The target is an MmcQ/YjbR family DNA-binding protein from Galliscardovia ingluviei.

Target sequence: MDFIALAKQIAQELPAAEIYPFADRWDAARVREKWFALFTEHQGNAIINLKADPADAKLLCETYEGITPGYHMNKKHWISVYAHKDVNDQLLRELIIDSYLNVVASLPKAMQPVHPERFARESSSPQSVL

Starting nanobody, numbered sequentially along the chain: DVQLVESGGGLVQPGGSLRLSCAASGRTVSDYNMGWFRQAPGKEREFVVAILADGYTIDAVSLEGRFTISRDNAKNTVYLQINSLRPEDTAVYYCASGDPDSDLPLLEPDGVDYWGQGTLVTVSS

A model of the two together, with the target as the first chain:
Amino acid sequence: MDFIALAKQIAQELPAAEIYPFADRWDAARVREKWFALFTEHQGNAIINLKADPADAKLLCETYEGITPGYHMNKKHWISVYAHKDVNDQLLRELIIDSYLNVVASLPKAMQPVHPERFARESSSPQSVL
Amino acid sequence: DVQLVESGGGLVQPGGSLRLSCAASGRTVSDYNMGWFRQAPGKEREFVVAILADGYTIDAVSLEGRFTISRDNAKNTVYLQINSLRPEDTAVYYCASGDPDSDLPLLEPDGVDYWGQGTLVTVSS
């Protein structure tokens, strides 16, 4: 499965998430009308924009060559993830889930499709991040 | 006190062309994300096209390249060129501005800080 197809599959599986083409060459994943992932291409390279806390975004960009500040997004709160040997499928999954949970946590509780802290514990291994 | 004032709407025939203008004050159009949305009767406001502060343009996929955004920095004005007009393009067109430093996603309605009052485009059948 190619990089973009895997990323979209992960995003689509998340509760109440939907993916739609919002612009030419851009797809978006949203939960309760809030974007948590964007999918695009530049010069043949697939790009996945994800939301991250500023400290995490800075650390990720410093740690992984396949992760940069957000392409055409706020650089403080968004990262771009590329297909790269240092970004394996597990890391990609964790980054997408983290972006989704960041957005869910900002919603009014009545609109949250999952309890974000409980979902985070159930969705990821304690040993698999960083 | 940001103001966005649209002009250039009107009645046009199918296949025609129209150019809308959005004169901005209180924001420099080259420093912000600028865009156009539209709202047809009985429908929600939808994204049409944007030019980001860095000059990158994004078009709605459903509009097949018929809509082109540009800006004139000297006049602090953004334009929307609409070609090959169709009856389904009938809508109120809104100029929109968004802060590139916001953590909100670009080009969704919640990412828009300021709206114009809108200008009506009617495409006759």
């Amino acid at each position: 499965m190619d990089f973009i197809a895997l990323a979209k599959q992960i995003a689509q599986e998340l509760p109440a998430a939907e993916i739609y083409p919002f612009a030419d060459r851009w797809d978006a994943a949203r939960v309760r009308e809030k974007w948590f992932a964007l999918f695009t291409e530049h010069q043949g390279n697939a790009i996945i924009n994800l939301k991250a806390d500023p400290a995490d975004a800075k650390l990720l960009c410093e740690t992984y060559e396949g992760i940069t500040p957000g392409y055409h997004m706020n650089k403080k709160h968004w990262i771009s993830v590329y297909a790269h040997k240092d970004v394996n499928d597990q890391l990609l999954r964790e980054l997408i889930i983290d972006s989704y949970l960041n957005v869910v946590a900002s919603l009014p509780k009545a609109m949250q499709p999952v309890h974000p802290e409980r979902f985070a514990r159930e969705s990821s291994s304690p040993q698999s991040v960083l | 006190d940001v103001q966005l004032v649209e002009s250039g709407g009107g009645l046009v025939q199918p296949g025609g062309s129209l150019r809308l203008s959005c004169a901005a004050s209180g924001r420099t159009v080259s420093d912000y994300n600028m865009g156009w949305f539209r709202q047809a009767p009985g429908k929600e406001r939808e994204f049409v096209v944007a030019i980001l502060a860095d000059g990158y343009t994004i078009d709605a996929v459903s509009l097949e390249g018929r809509f082109t955004i540009s800006r004139d920095n000297a006049k602090n004005t953004v334009y929307l060129q609409i070609n090959s007009l169709r009856p389904e393009d009938t809508a109120v067109y809104y100029c929109a501005s968004g802060d590139p430093d916001s953590d909100l996603p670009l080009l969704e309605p919640d990412g828009v800080d300021y709206w114009g009052q809108g200008t009506l485009v009617t495409v006759s059948s």

All structures and binding effects described here are computed, not measured.

## Round 1: Y56H

In the binder's CDR2, Y56 hydrogen bonds to target W26 and packs against both W26 and H72. With histidine in its place, the design is a much poorer predicted binder. No reliable pose emerges, perhaps because the shorter, more polar ring cannot span these target residues as tyrosine does. The starting design remains the reference.

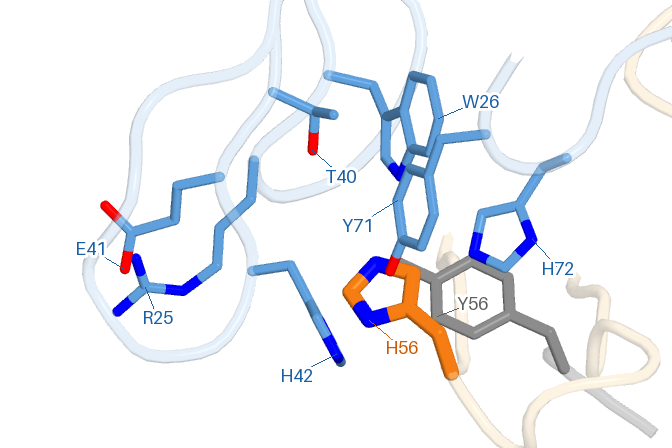
Y56H near target W26 and H72, with the old side chain in gray, the new one in orange and target residues in blue. In every panel, a dashed line is a polar contact in that particular model; only those that persist from model to model count as bonds in the text.

## Round 2: D54G + I58V

Both mutations lie in CDR2, where D54 hydrogen bonds to target H72 and I58 grazes target F22, A23 and W26. Computed binding drops sharply, and the pair is discarded. The model cannot place the binder with confidence. Glycine removes a hydrogen-bonding side chain and may loosen the loop, but its effect cannot be separated from that of valine.

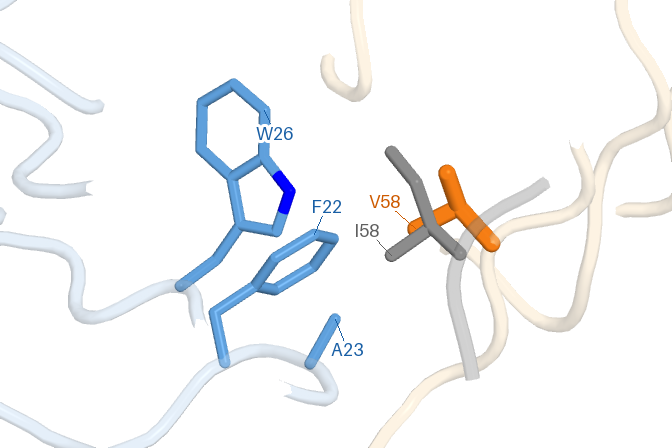
I58V beside target F22, A23 and W26.

## Round 3: D59A + D103F

D59 in CDR2 makes a backbone-to-backbone hydrogen bond with target D24. D103 in CDR3 forms a salt bridge with target K51, rests against H77 and makes a backbone hydrogen bond with W78.

The variant is a poorer predicted binder and is set aside. A59 only brushes target A23 and D24, while F103 lies against target W35 and M73. Binder I58 gains packing on target A23, but S102 loses its bond to target N74 and P105 leaves target W78. The new packing apparently fails to repay these losses.

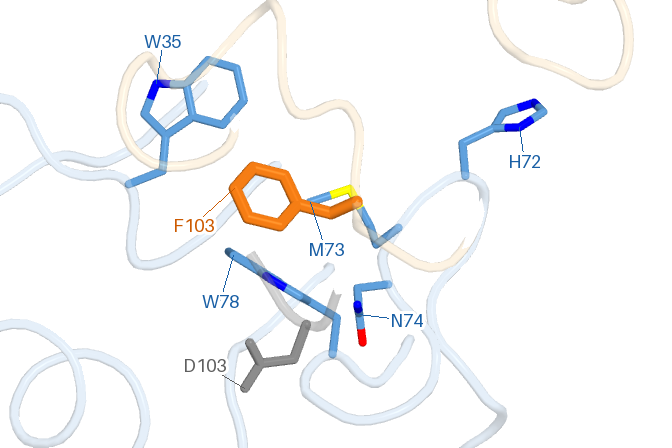
D103F near target W35 and M73, with the old binder overlaid on the new pose.

## Round 4: P100H + L107Y

In CDR3, P100 lightly touches target N74, and L107 has no lasting target contact. Computed binding goes down, so neither mutation is kept. H100 finds no steady partner. Y107 reaches target W35, but binder E108 loses that tryptophan, and D103 and P105 lose their packing on target H77 and W78. The added ring may displace its neighbors, or removing the proline may reshape the loop.

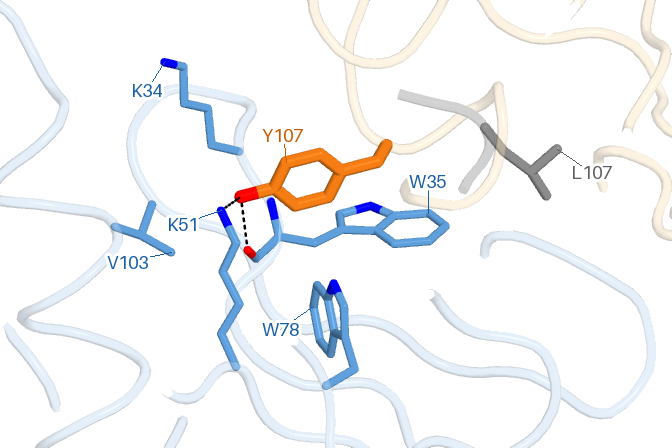
L107Y near target W35 and W78, with the old binder overlaid on the new pose.

## Round 5: Y56F + P105N

Y56 contacts target W26 and H72, while P105 in CDR3 packs against target W35 and W78. This pair gives a far poorer predicted binder, and the reference stands. The binder has no dependable pose. Losing the tyrosine hydroxyl and putting a polar amide against the tryptophans could weaken both loops' hold at once.

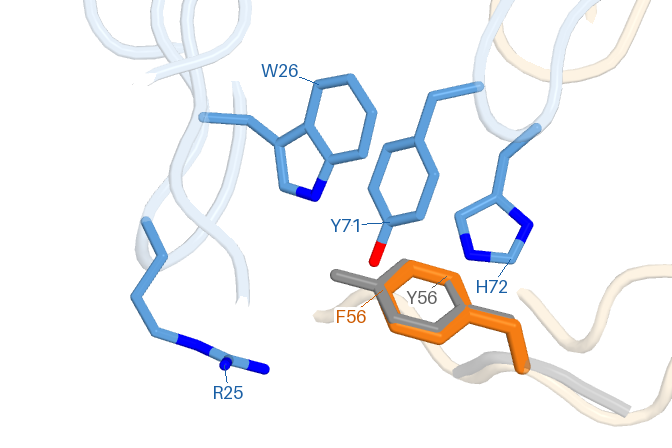
Y56F near target W26 and H72, with the variant overlaid on the earlier design's pose.

## Round 6: P100T + D103Q

P100 sits at the edge of target N74, and D103 engages target K51, H77 and W78. Computed binding falls, and the pair is dropped.

T100 makes no stable contact. Q103 packs on target H72 and M73 and hydrogen bonds to the M73 backbone. Binder L104 now packs on target W26 and H72, bonding to the H72 backbone as well. However, the bonds from D54 to target H72 and from S102 to target N74 disappear, as does P105's packing on target W35. CDR3 seems to shift at the expense of existing contacts.

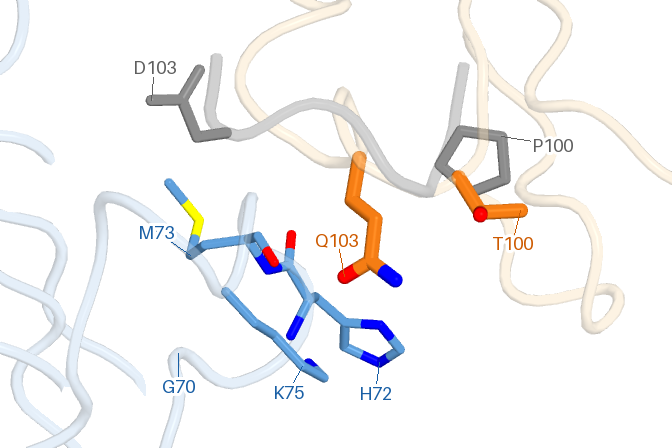
D103Q and P100T with target H72, M73 and K75, with the old binder overlaid on the new pose.

## Round 7: Y56V + D103H

These mutations replace the ring against target W26 and H72 and the salt-bridge partner of target K51. The result is a much poorer predicted binder, which is not retained. No convincing pose is found. Valine lacks tyrosine's reach and hydroxyl, a plausible cause, although H103 may contribute.

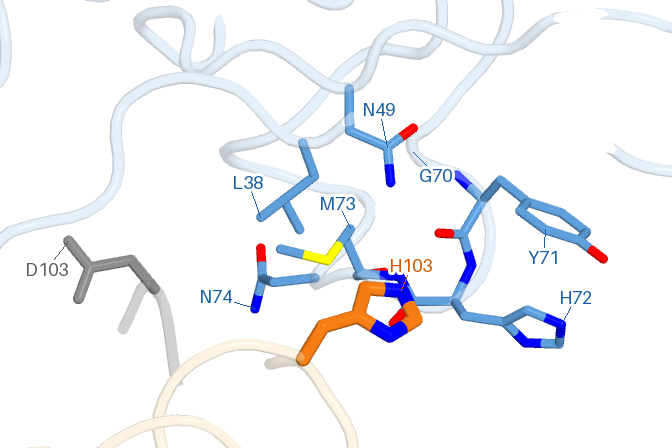
D103H near target H72, M73 and N74, with the variant overlaid on the earlier design's pose.

## Round 8: Y56F + D110G

Y56 hydrogen bonds to target W26, and D110 in CDR3 forms a salt bridge with target K34. Computed binding goes down, leaving the reference unchanged. F56 still packs on target W26 and H72 but cannot make the hydrogen bond. G110 has no steady contact, and P105 slips off target W78. Phenylalanine can evidently fill the site, so the decline may reflect the missing hydroxyl, the missing salt bridge or both.

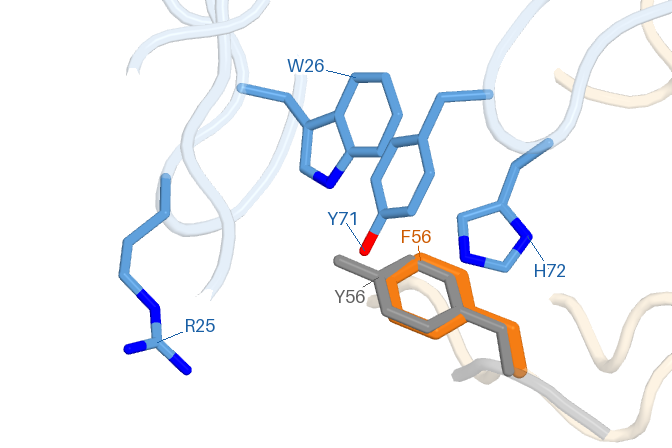
Y56F beside target W26 and H72.

## Round 9: D103G + P105E

D103 meets target K51, H77 and W78, and P105 lies against target W35 and W78. The variant is a better predicted binder and becomes the reference.

G103 just grazes target H72 and M73, and E105 hydrogen bonds to target W78. Binder L104 gains packing on target W26, and I58 on target A23. Meanwhile Y56 stops packing on W26, S102 loses its bond to target N74, and D59 approaches the like-charged target D24. Introducing glycine and removing proline may let CDR3 settle more comfortably, though neither mutation can be credited alone. The K51 salt bridge appears dispensable.

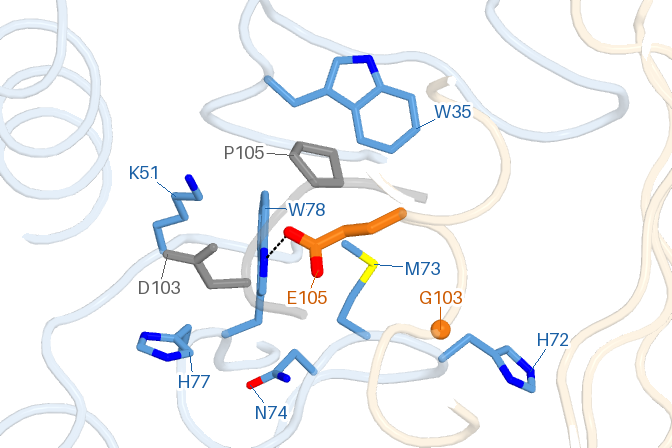
P105E and D103G with target W35, K51, H72, M73 and W78.

## Round 10: D54L

D54 hydrogen bonds to target H72. Leucine here makes a poorer predicted binder and is not adopted. L54 has no persistent target contact, so a polar interaction is lost with no packing in return. This single mutation suggests that the position needs a hydrogen-bonding partner for the histidine, consistent with round 2.

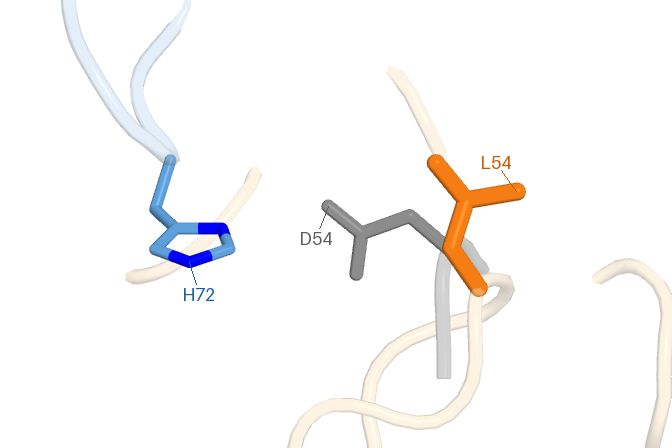
D54L near target H72.

## Round 11: E108L

E108 in CDR3 packs against target W35. Computed binding rises sharply with leucine, and this design is the new reference. L108 packs on the same tryptophan, E105 loses its hydrogen bond to target W78, and D59 moves away from the charge of target D24. The likely gain is a better chemical match: leucine can cover the indole ring without the cost of stripping water from a carboxylate. Target E33 is also nearby, so removing a negative charge may help.

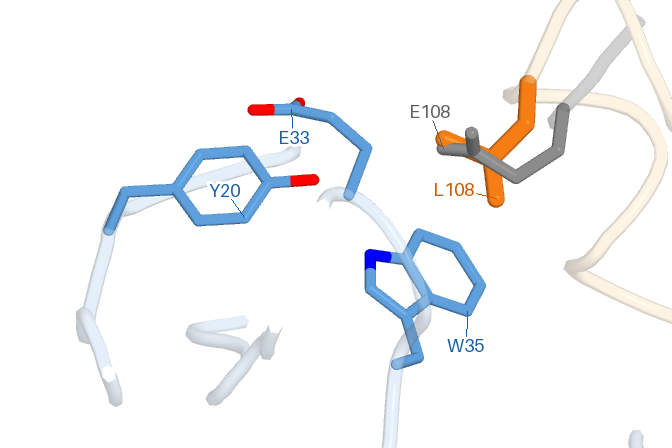
E108L beside target Y20, E33 and W35.

## Round 12: I58Y + D59N

In the reference, I58 packs on target A23 and W26, and D59 bonds to the backbone of target D24. Computed binding goes down steeply, and the pair is rejected.

Y58 keeps the same packing partners, but N59 only skims target F22, A23 and D24. Y56 loses its bond to target W26, and L52 leaves target H72. New packing by E105 on target W78 and L107 on target W35 does not compensate. The bulkier ring may push CDR2 out of position, or the change at 59 may disturb the backbone pairing, which was also lost in round 3.

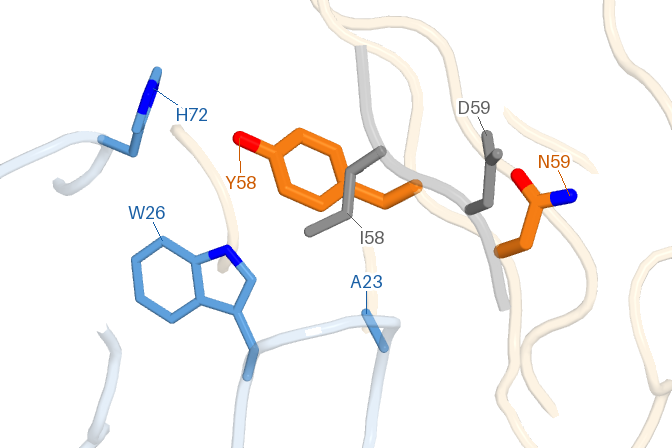
I58Y and D59N with target A23, W26 and H72.

## Round 13: Y56N + E105F

Y56 bonds to target W26 and packs on H72, while E105 now rests on target W35. The combination is a poorer predicted binder, so the reference holds.

F105 packs on target W35, M73 and W78, and L104 also reaches W35. N56 retains target H72 but loses W26, D54 loses its bond to H72, I58 leaves target A23 and W26, and D59 again nears the charge of target D24. The weakened CDR2 contacts probably outweigh the added CDR3 packing, leaving the value of F105 alone unknown.

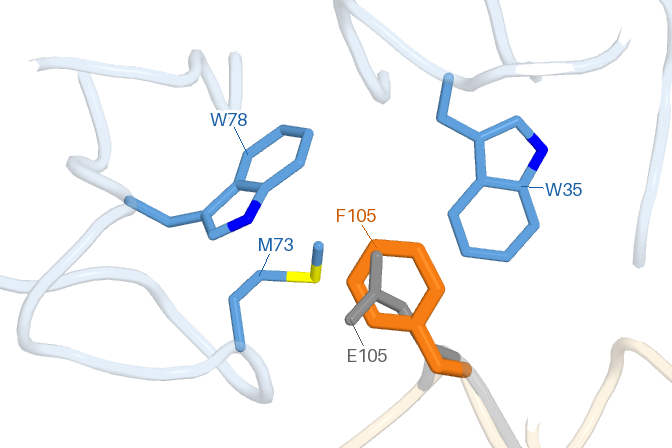
E105F beside target W35, M73 and W78.

## Round 14: L104R + L108E

L104 packs among target W26, H72 and M73 and pairs with the H72 backbone. L108 covers target W35. Computed binding falls a long way, and both leucines stay. The model finds no trustworthy pose. Restoring E108 undoes the favorable change of round 11, and arginine may add to the damage by placing a charge in a largely nonpolar site.

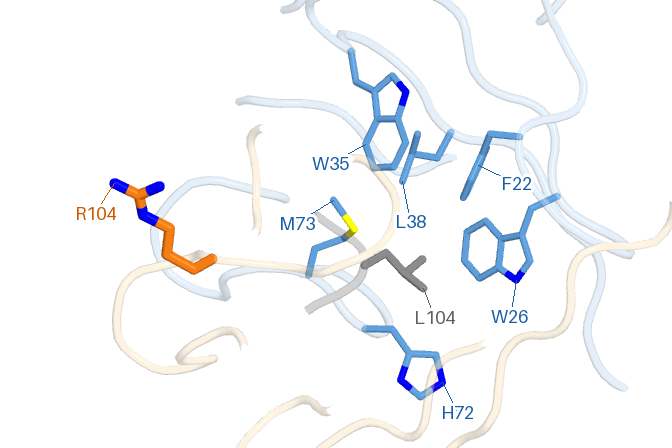
L104R among target F22, W26, H72 and M73, with the variant overlaid on the earlier design's pose.

## Round 15: I58V + G103L

I58 packs against target A23 and W26, and G103 makes only glancing contact with target H72 and M73. Computed binding goes up, and both mutations are carried forward.

V58 touches its partners more lightly, while L103 packs on target H72 and M73. L104 extends to target F22, and E105 to target M73. L52 leaves target H72, D59 sits near the charge of target D24, and D101 loses its earlier bond to target N74, though their backbones are paired in the resulting model. Leucine plausibly covers surface that glycine left open, but valine's share is unresolved. Its presence here suggests that D54G was the greater problem in round 2.

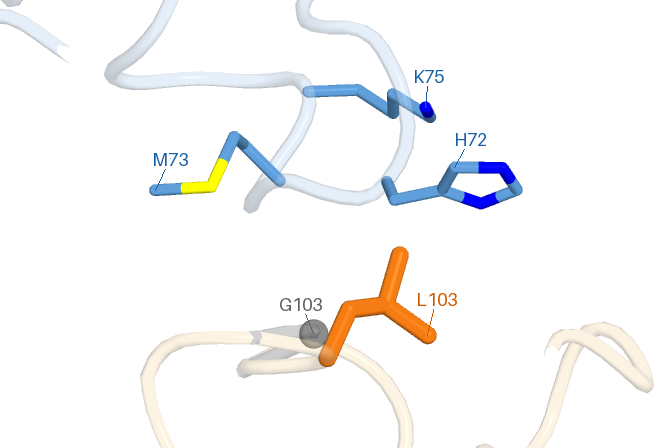
G103L beside target H72, M73 and K75.

## What the predictions favor

The best design overall is that of round 15, which differs from the start by I58V + D103L + P105E + E108L. It is a far better predicted binder, with a confidently modelled interface.

Final sequence: DVQLVESGGGLVQPGGSLRLSCAASGRTVSDYNMGWFRQAPGKEREFVVAILADGYTVDAVSLEGRFTISRDNAKNTVYLQINSLRPEDTAVYYCASGDPDSLLELLLPDGVDYWGQGTLVTVSS

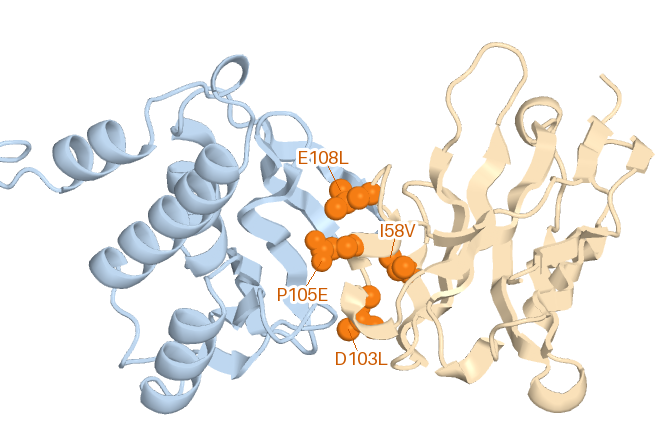
The whole final complex, with the target in pale blue, the binder in pale orange and side chains that differ from the start as orange spheres.

The predictions favor nonpolar CDR3 side chains over the target's aromatic surface. The clearest case is L108 on target W35. L104 packs among target F22, W26, H72 and M73, flanked by L103 on H72 and M73 and by L107 on F22. Binder position 105 accepts glutamate against target W35 and M73.

CDR2 supplies specific polar contacts. D54 bonds to target H72, and Y56 offers both a ring and a hydroxyl to target W26. Every variant lacking that tyrosine has lower computed binding, although only Y56H isolates the position. D59 pairs with the target D24 backbone despite their like charges, a small aliphatic residue fits at 58, and framework V61 packs on target P21 and A23.

The predictions argue against replacing D54 or Y56, putting glutamate at 108 and, less certainly, placing a charge at 104. They also disfavor added aromatic packing when it comes with the loss of CDR2's hydrogen bonds.